# Editing a nanobody against a Streptomyces polyketide synthase

Target, a Streptomyces polyketide synthase (possibly a single domain): MTEQIDFGSLAPALAFVARLAELHPGLTAPSLTFSGIFPNRVSLCMDSAPEIEAWREALHIPTENVNFSVGADGQMRVGFDAEVSGIEFHAFARFATKQEEAAA

Starting nanobody, numbered sequentially along the chain: QVQLQESGGGLVQAGGSLRLTCALSERNPSIQFMGWFRQPPGKEREFVASLNLRRGSTHYTDSVKGRFTISRDNAENTLYLQMNSLKTEDTAVYYCAAFELRSRSGYGINQYWGQGTQVTVSS

All structures and binding changes here are computed predictions, unconfirmed by measurement.

## Mutant 1

Problem: What does Gly106Leu + Ile109Val do to the binder's affinity?

Solution: It raises predicted affinity, and this becomes the working design. In CDR3, Gly106 only grazes target Pro50, whereas leucine reaches target Ile52, Glu53, Val66 and Val78. The shorter Val109 loses target Ala49, a loss the added nonpolar packing probably outweighs.

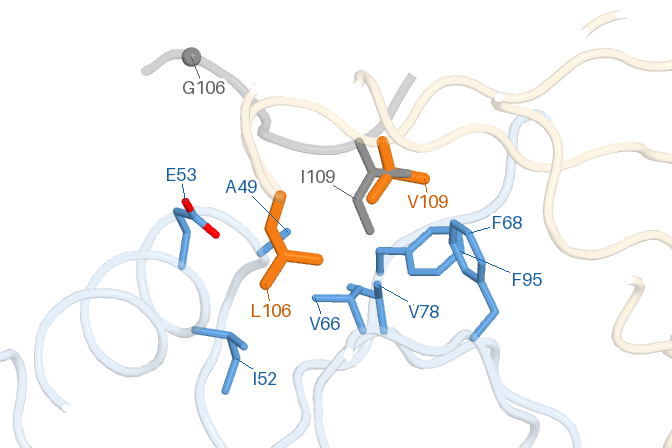
Gly106Leu + Ile109Val near target Ile52, Val66 and Phe68, with old side chains gray, new ones orange and target residues blue. These views use one predicted model apiece and draw its polar contacts as dashes; the description keeps to bonds found in a majority of the models.

## Mutant 2

Problem: Does Tyr107Leu + Val109Ile improve recognition of the target?

Solution: Yes, predicted recognition improves, and both edits carry forward. In CDR3, Tyr107 has no stable partner, while leucine rests against target Pro50 and Glu53. Ile109 meets the same target residues as valine, so position 107 is the likelier contributor.

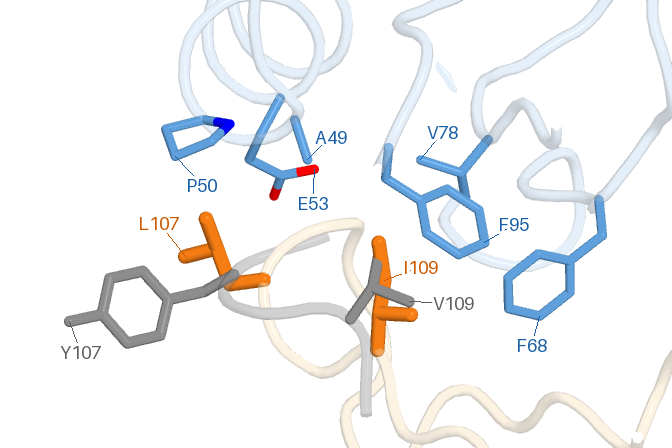
Tyr107Leu + Val109Ile near target Pro50, Glu53, Phe68 and Phe95.

## Mutant 3

Problem: Is the binder worse after Arg55Tyr + Arg104His + Gln111Ser?

Solution: Yes, it is predicted to bind worse, so the edits are dropped. CDR3's Gln111 hydrogen-bonds to the backbone of target Ala96 and Lys98, which serine seems too short to do. Tyr55 settles against target Asn67, and His104 retains target Thr63.

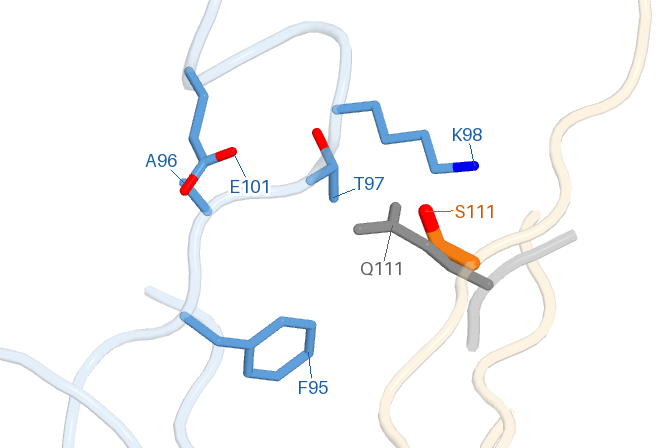
Gln111Ser beside target Ala96, Thr97 and Lys98.

## Mutant 4

Problem: Can Leu106Gly + Gln111Arg out-bind the working design?

Solution: No, it falls far short in the prediction and is discarded. No reliable bound structure emerges. Glycine removes Leu106's packing, and arginine may disrupt Gln111's hydrogen bonds while bringing positive charge near target Lys98.

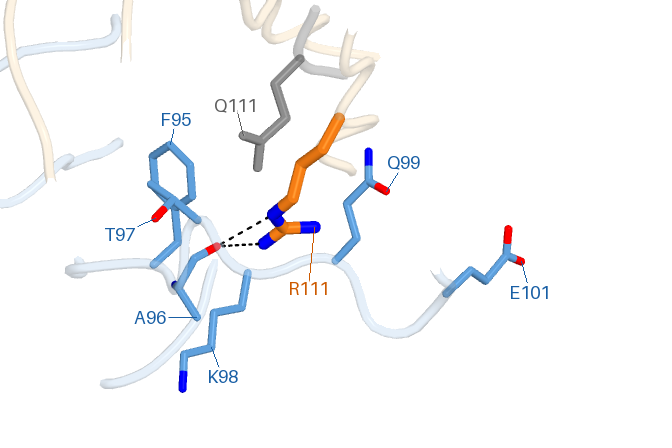
Gln111Arg beside target Ala96, Lys98 and Gln99.

## Mutant 5

Problem: Is Phe33Leu + Ser50Leu + Leu106Gly beneficial, detrimental or neutral?

Solution: Beneficial, as modelled, and it becomes the working design. CDR2's Ser50 only brushes target Val70, but leucine covers target Val70, Gly74 and Met76. That may offset the packing lost at 106 and in CDR1, where Leu33 keeps only target Phe68 and Met76. Since Gly106 is tolerated here, Arg111 looks the likelier culprit in mutant 4.

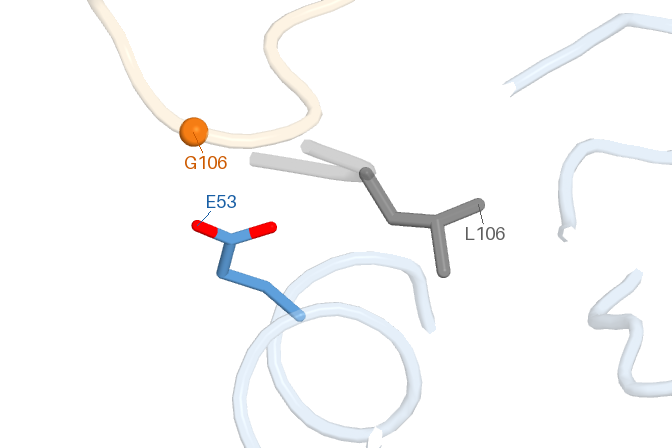
Leu106Gly near target Glu53, with the old binder overlaid on the new pose.

## Mutant 6

Problem: What does Leu33Glu + Asn52Ser + Phe99Asp do to affinity?

Solution: It sharply lowers predicted affinity, and the working design stands. The mutant cannot be placed reliably. Leu33 and CDR3's Phe99 normally cover target Phe68 and Met76, where burying acids is probably costly. Asn52's hydrogen bond to the target backbone is also at risk.

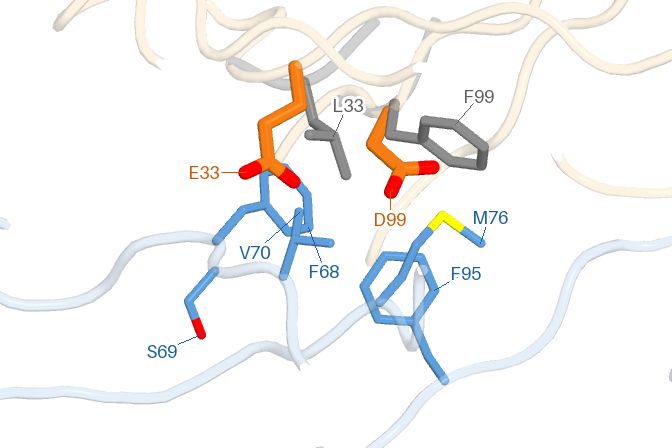
Leu33Glu + Phe99Asp overlaid on the earlier pose, near target Phe68, Met76 and Phe95.

## Mutant 7

Problem: Does Gln32Arg + Leu50Ser improve recognition?

Solution: No, predicted recognition worsens, and neither edit is kept. CDR1's Arg32 gains a hydrogen bond to the backbone of target Val66, but Ser50 gives up target Gly74 and Met76. This supports, without isolating, a role for Leu50.

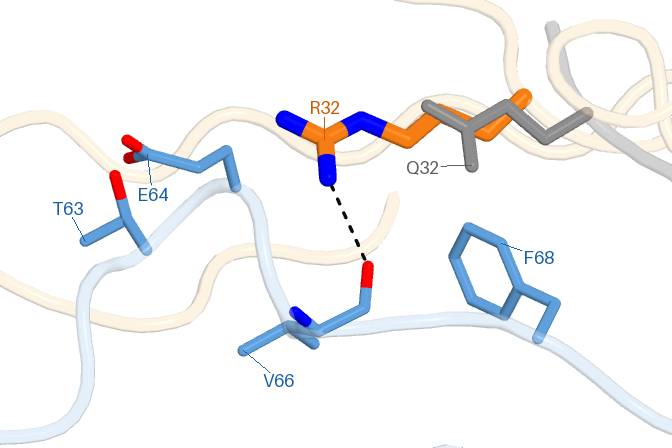
Gln32Arg near target Val66 and Phe68.

## Mutant 8

Problem: Is the binder worse after Leu33Met + Leu50Ile + Leu107Phe?

Solution: Yes, computed binding is much worse, so the edits are dropped. Met33 keeps leucine's partners, but Ile50 loses target Gly74 and Met76, and Phe107 loses target Ile52. All remain hydrophobic, suggesting that shape matters too.

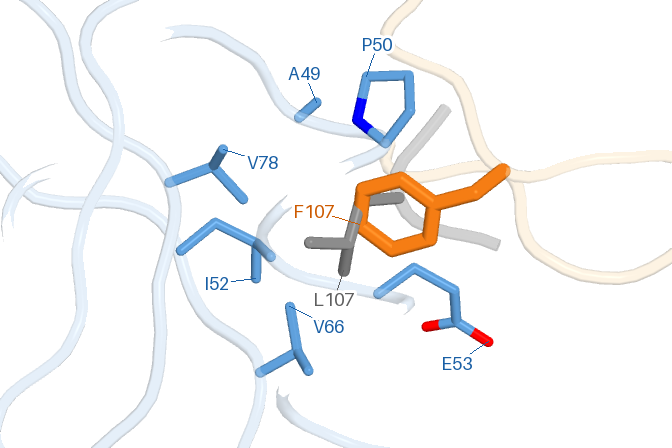
Leu107Phe near target Ala49, Ile52, Glu53 and Val66.

## Mutant 9

Problem: Can Phe99Ile + Glu100Ile + Ser103Arg out-bind the working design?

Solution: No, it is predicted to fall far short and is set aside. These CDR3 edits leave the binding geometry uncertain. Isoleucine may fail to replace Phe99's ring against target Phe68, Met76 and Phe95, though the other edits could contribute.

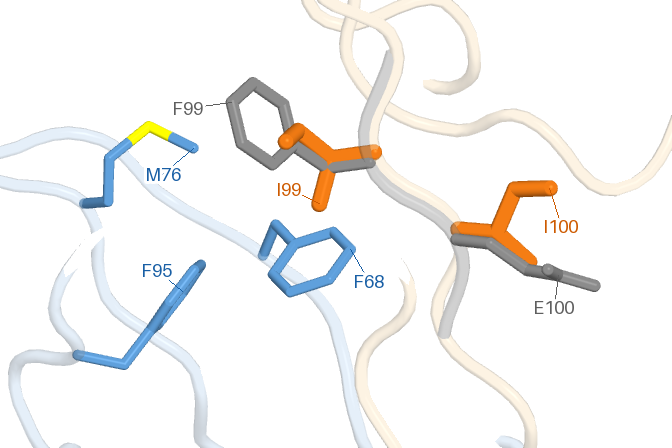
Phe99Ile + Glu100Ile near target Phe68, Met76 and Phe95.

## Mutant 10

Problem: Is Asn52Gly + Leu101Ile + Gly106Pro beneficial, detrimental or neutral?

Solution: Detrimental in the prediction, so it is not adopted. Gly52 removes a CDR2 hydrogen bond to the backbone of target Phe68, a plausible cause. Ile101 adds contact with target Val78, while Pro106 finds no lasting partner.

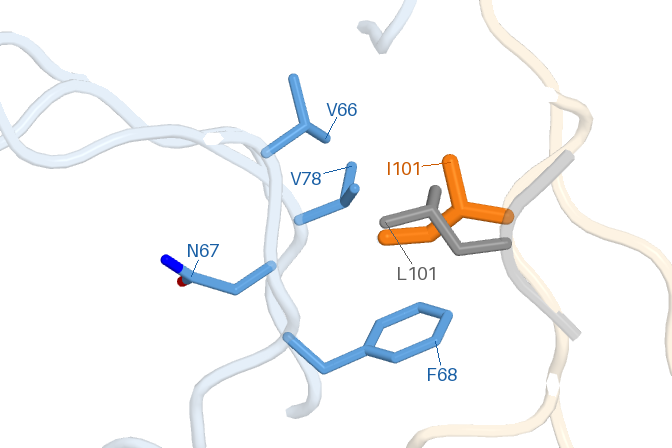
Leu101Ile near target Val66, Asn67, Phe68 and Val78.

## Mutant 11

Problem: What does Phe99Leu + Leu107Gly do to affinity?

Solution: It greatly lowers expected affinity and is discarded. No dependable complex emerges. Both edits shrink hydrophobic CDR3 side chains, probably uncovering target Phe68 and Phe95 at one site and target Ile52 and Val66 at the other.

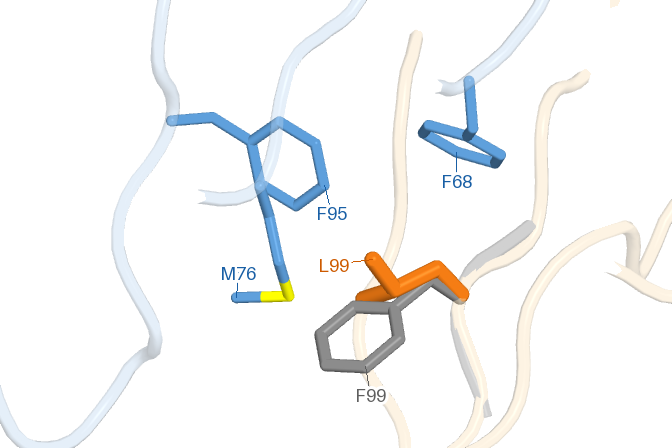
Phe99Leu overlaid on the earlier pose, near target Phe68, Met76 and Phe95.

## Mutant 12

Problem: Does Ser103Leu + Leu107Phe improve recognition?

Solution: No, modelled recognition worsens, and the working design stays. Leu103 gains target Val66, but Phe107 trades target Ile52 and Val66 for Pro50. As in mutant 8, the ring seems to fit less well than leucine.

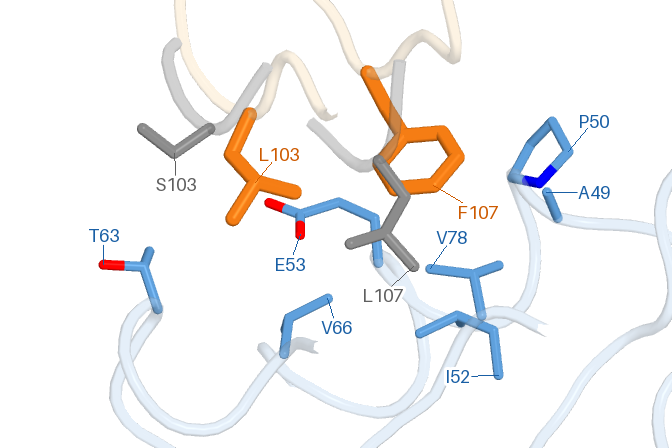
Ser103Leu + Leu107Phe near target Pro50, Ile52, Thr63 and Val66.

## Mutant 13

Problem: Is the binder worse after Leu33Lys + Leu107Lys?

Solution: Yes, predicted binding is far worse, and both edits are dropped. The mutant's placement is uncertain. The leucines cover largely nonpolar surface, including target Phe68, Met76 and Ile52, which would probably compensate lysine poorly for shedding water.

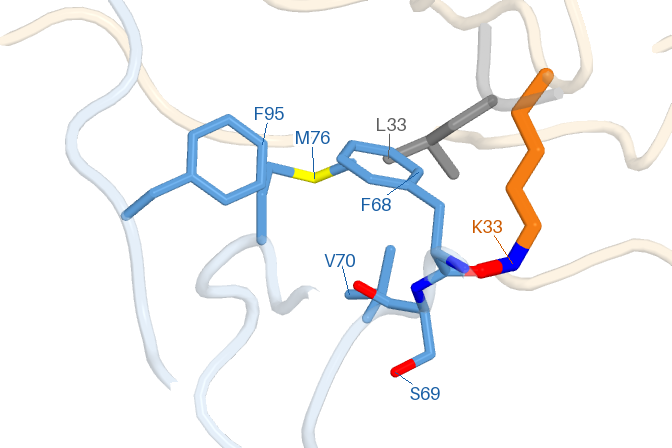
Leu33Lys near target Phe68, Val70 and Met76.

## Mutant 14

Problem: Can His59Trp + Glu100Asn out-bind the working design?

Solution: No, computed binding falls far short, and neither edit is kept. CDR2's Trp59 adds target Ser69 and a hydrogen bond to the backbone of target Val70, while position 100 stays peripheral. However, Phe99 loses target Phe68 and framework Phe47 loses target Asp73. The bulky ring may shift the binder, but the contacts do not clearly explain so large a drop.

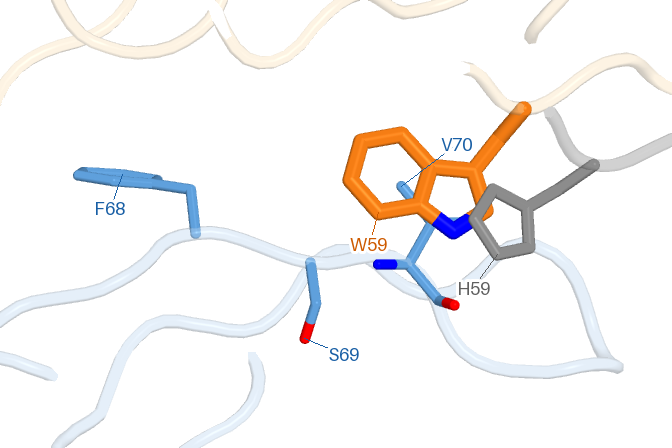
His59Trp near target Phe68, Ser69 and Val70.

## Mutant 15

Problem: Is Leu33Met + Gln111Glu beneficial, detrimental or neutral?

Solution: Strongly detrimental, as predicted, so it is set aside. Glu111 lacks glutamine's side-chain hydrogen-bond donor and loses the bond to target Ala96. Met33 also slips off target Met76, and Phe99 off target Phe95, so the cause may be shared.

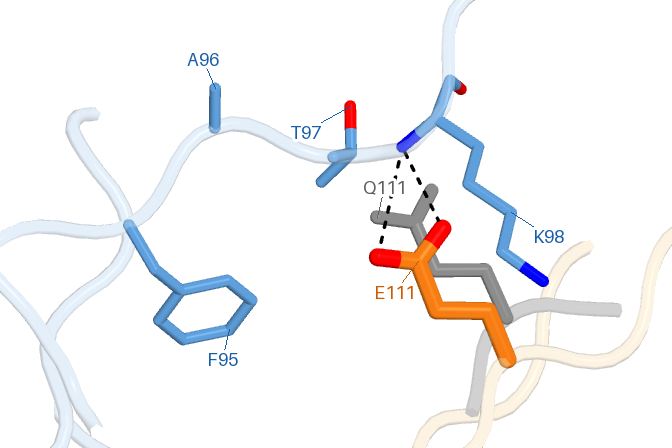
Gln111Glu beside target Ala96, Thr97 and Lys98.

## Mutant 16

Problem: What does Phe99Gln + Leu101Val do to affinity?

Solution: It lowers predicted affinity steeply and is discarded. There is no trustworthy structure to inspect. Glutamine presumably suits Phe99's hydrophobic site poorly, and valine may lack Leu101's reach across target Val66, Asn67 and Phe68.

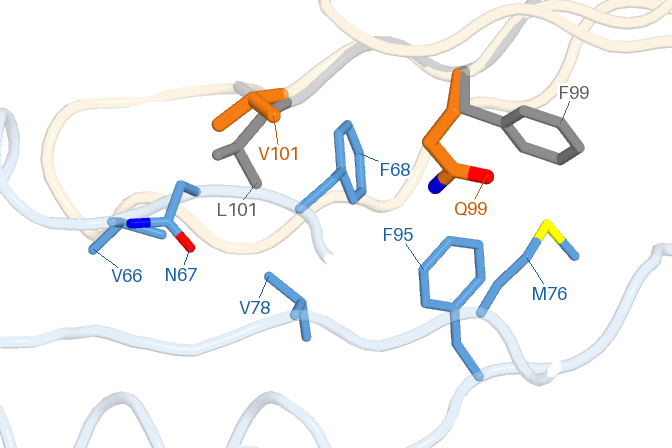
Phe99Gln + Leu101Val overlaid on the earlier pose, near target Val66, Phe68 and Phe95.

## Mutant 17

Problem: Does Phe99Gln + Leu101Ile improve recognition?

Solution: No, predicted recognition is much worse, and the working design stands. Again the binder has no clear placement. Ile101 still contacts the target in mutant 10, which points toward Gln99 as the main liability.

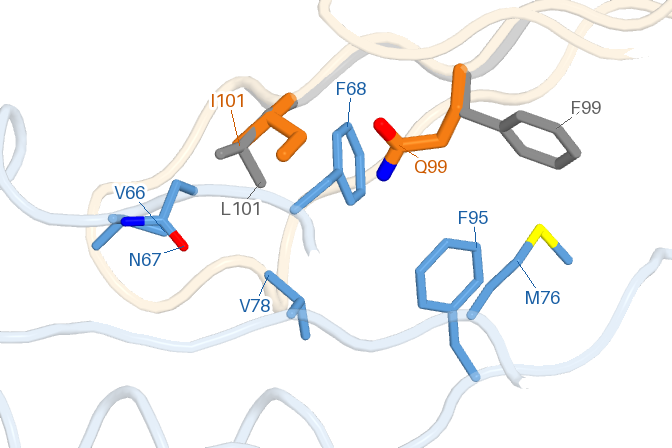
Phe99Gln + Leu101Ile overlaid on the earlier pose, near target Phe68, Met76 and Val78.

## Mutant 18

Problem: Is the binder worse after Leu107Arg + Gln111Ser?

Solution: Yes, it is expected to bind far worse and is not kept. The complex cannot be modelled with confidence. Serine probably forfeits hydrogen bonds as in mutant 3, while arginine brings charge toward target Ile52 and Val66, apparently without rescue by nearby target Glu53.

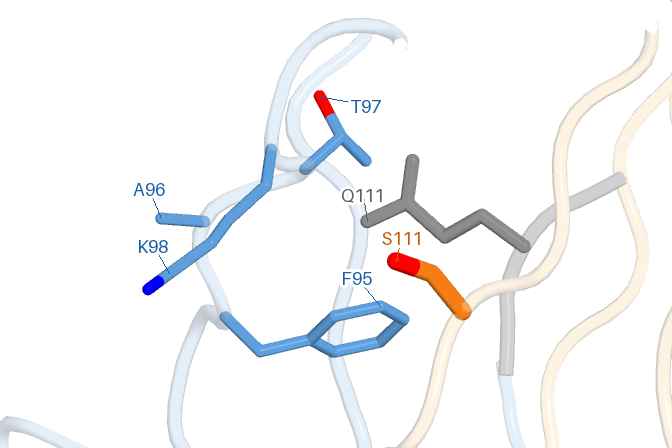
Gln111Ser beside target Phe95, Ala96 and Lys98.

## Mutant 19

Problem: Can Leu50Val + Ser103Gly out-bind the working design?

Solution: No, it falls far short in the prediction and is dropped. Val50 misses target Gly74 and Met76, as serine and isoleucine do. Gly103 releases target Thr63, and Asn52's hydrogen bond moves from target Phe68 to Asn67. These changes may add up.

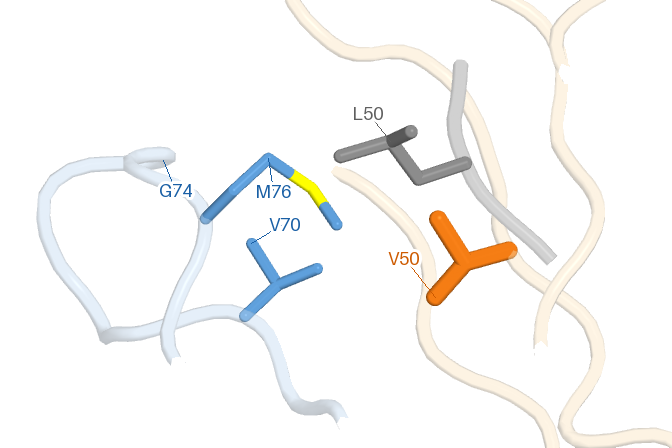
Leu50Val near target Val70, Gly74 and Met76.

## The final design

The best design is mutant 5, predicted to bind far better than the start. Its net edits are Phe33Leu + Ser50Leu + Tyr107Leu.

Final sequence: QVQLQESGGGLVQAGGSLRLTCALSERNPSIQLMGWFRQPPGKEREFVALLNLRRGSTHYTDSVKGRFTISRDNAENTLYLQMNSLKTEDTAVYYCAAFELRSRSGLGINQYWGQGTQVTVSS

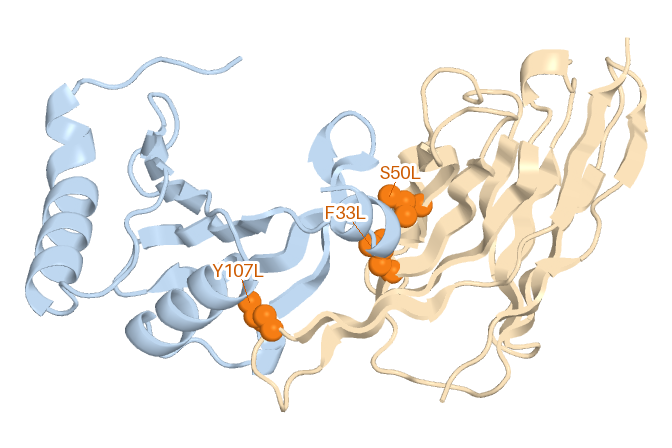
The whole final complex, with the target pale blue, the binder pale orange and side chains that differ from the start as orange spheres.

## What this target wants

The predictions favor close hydrophobic cover of target Phe68, Met76 and Phe95, supplied by the binder's aromatic Phe99 and aliphatic Leu33, Leu101 and Ile109. Leucine appears to fit best among the residues tried at binder position 50, against target Val70, Gly74 and Met76, and at 107, against target Ala49, Ile52, Glu53 and Val66. They also favor the neutral amides of binder Asn52 and Gln111, which hydrogen-bond to the target backbone.

The predictions disfavor charge at binder positions 33, 99, 107 and 111, loss of the ring at 99, short or beta-branched residues at 50, aromatics at 107 and serine at 111. Because every mutant combines edits, each single-position preference remains an inference.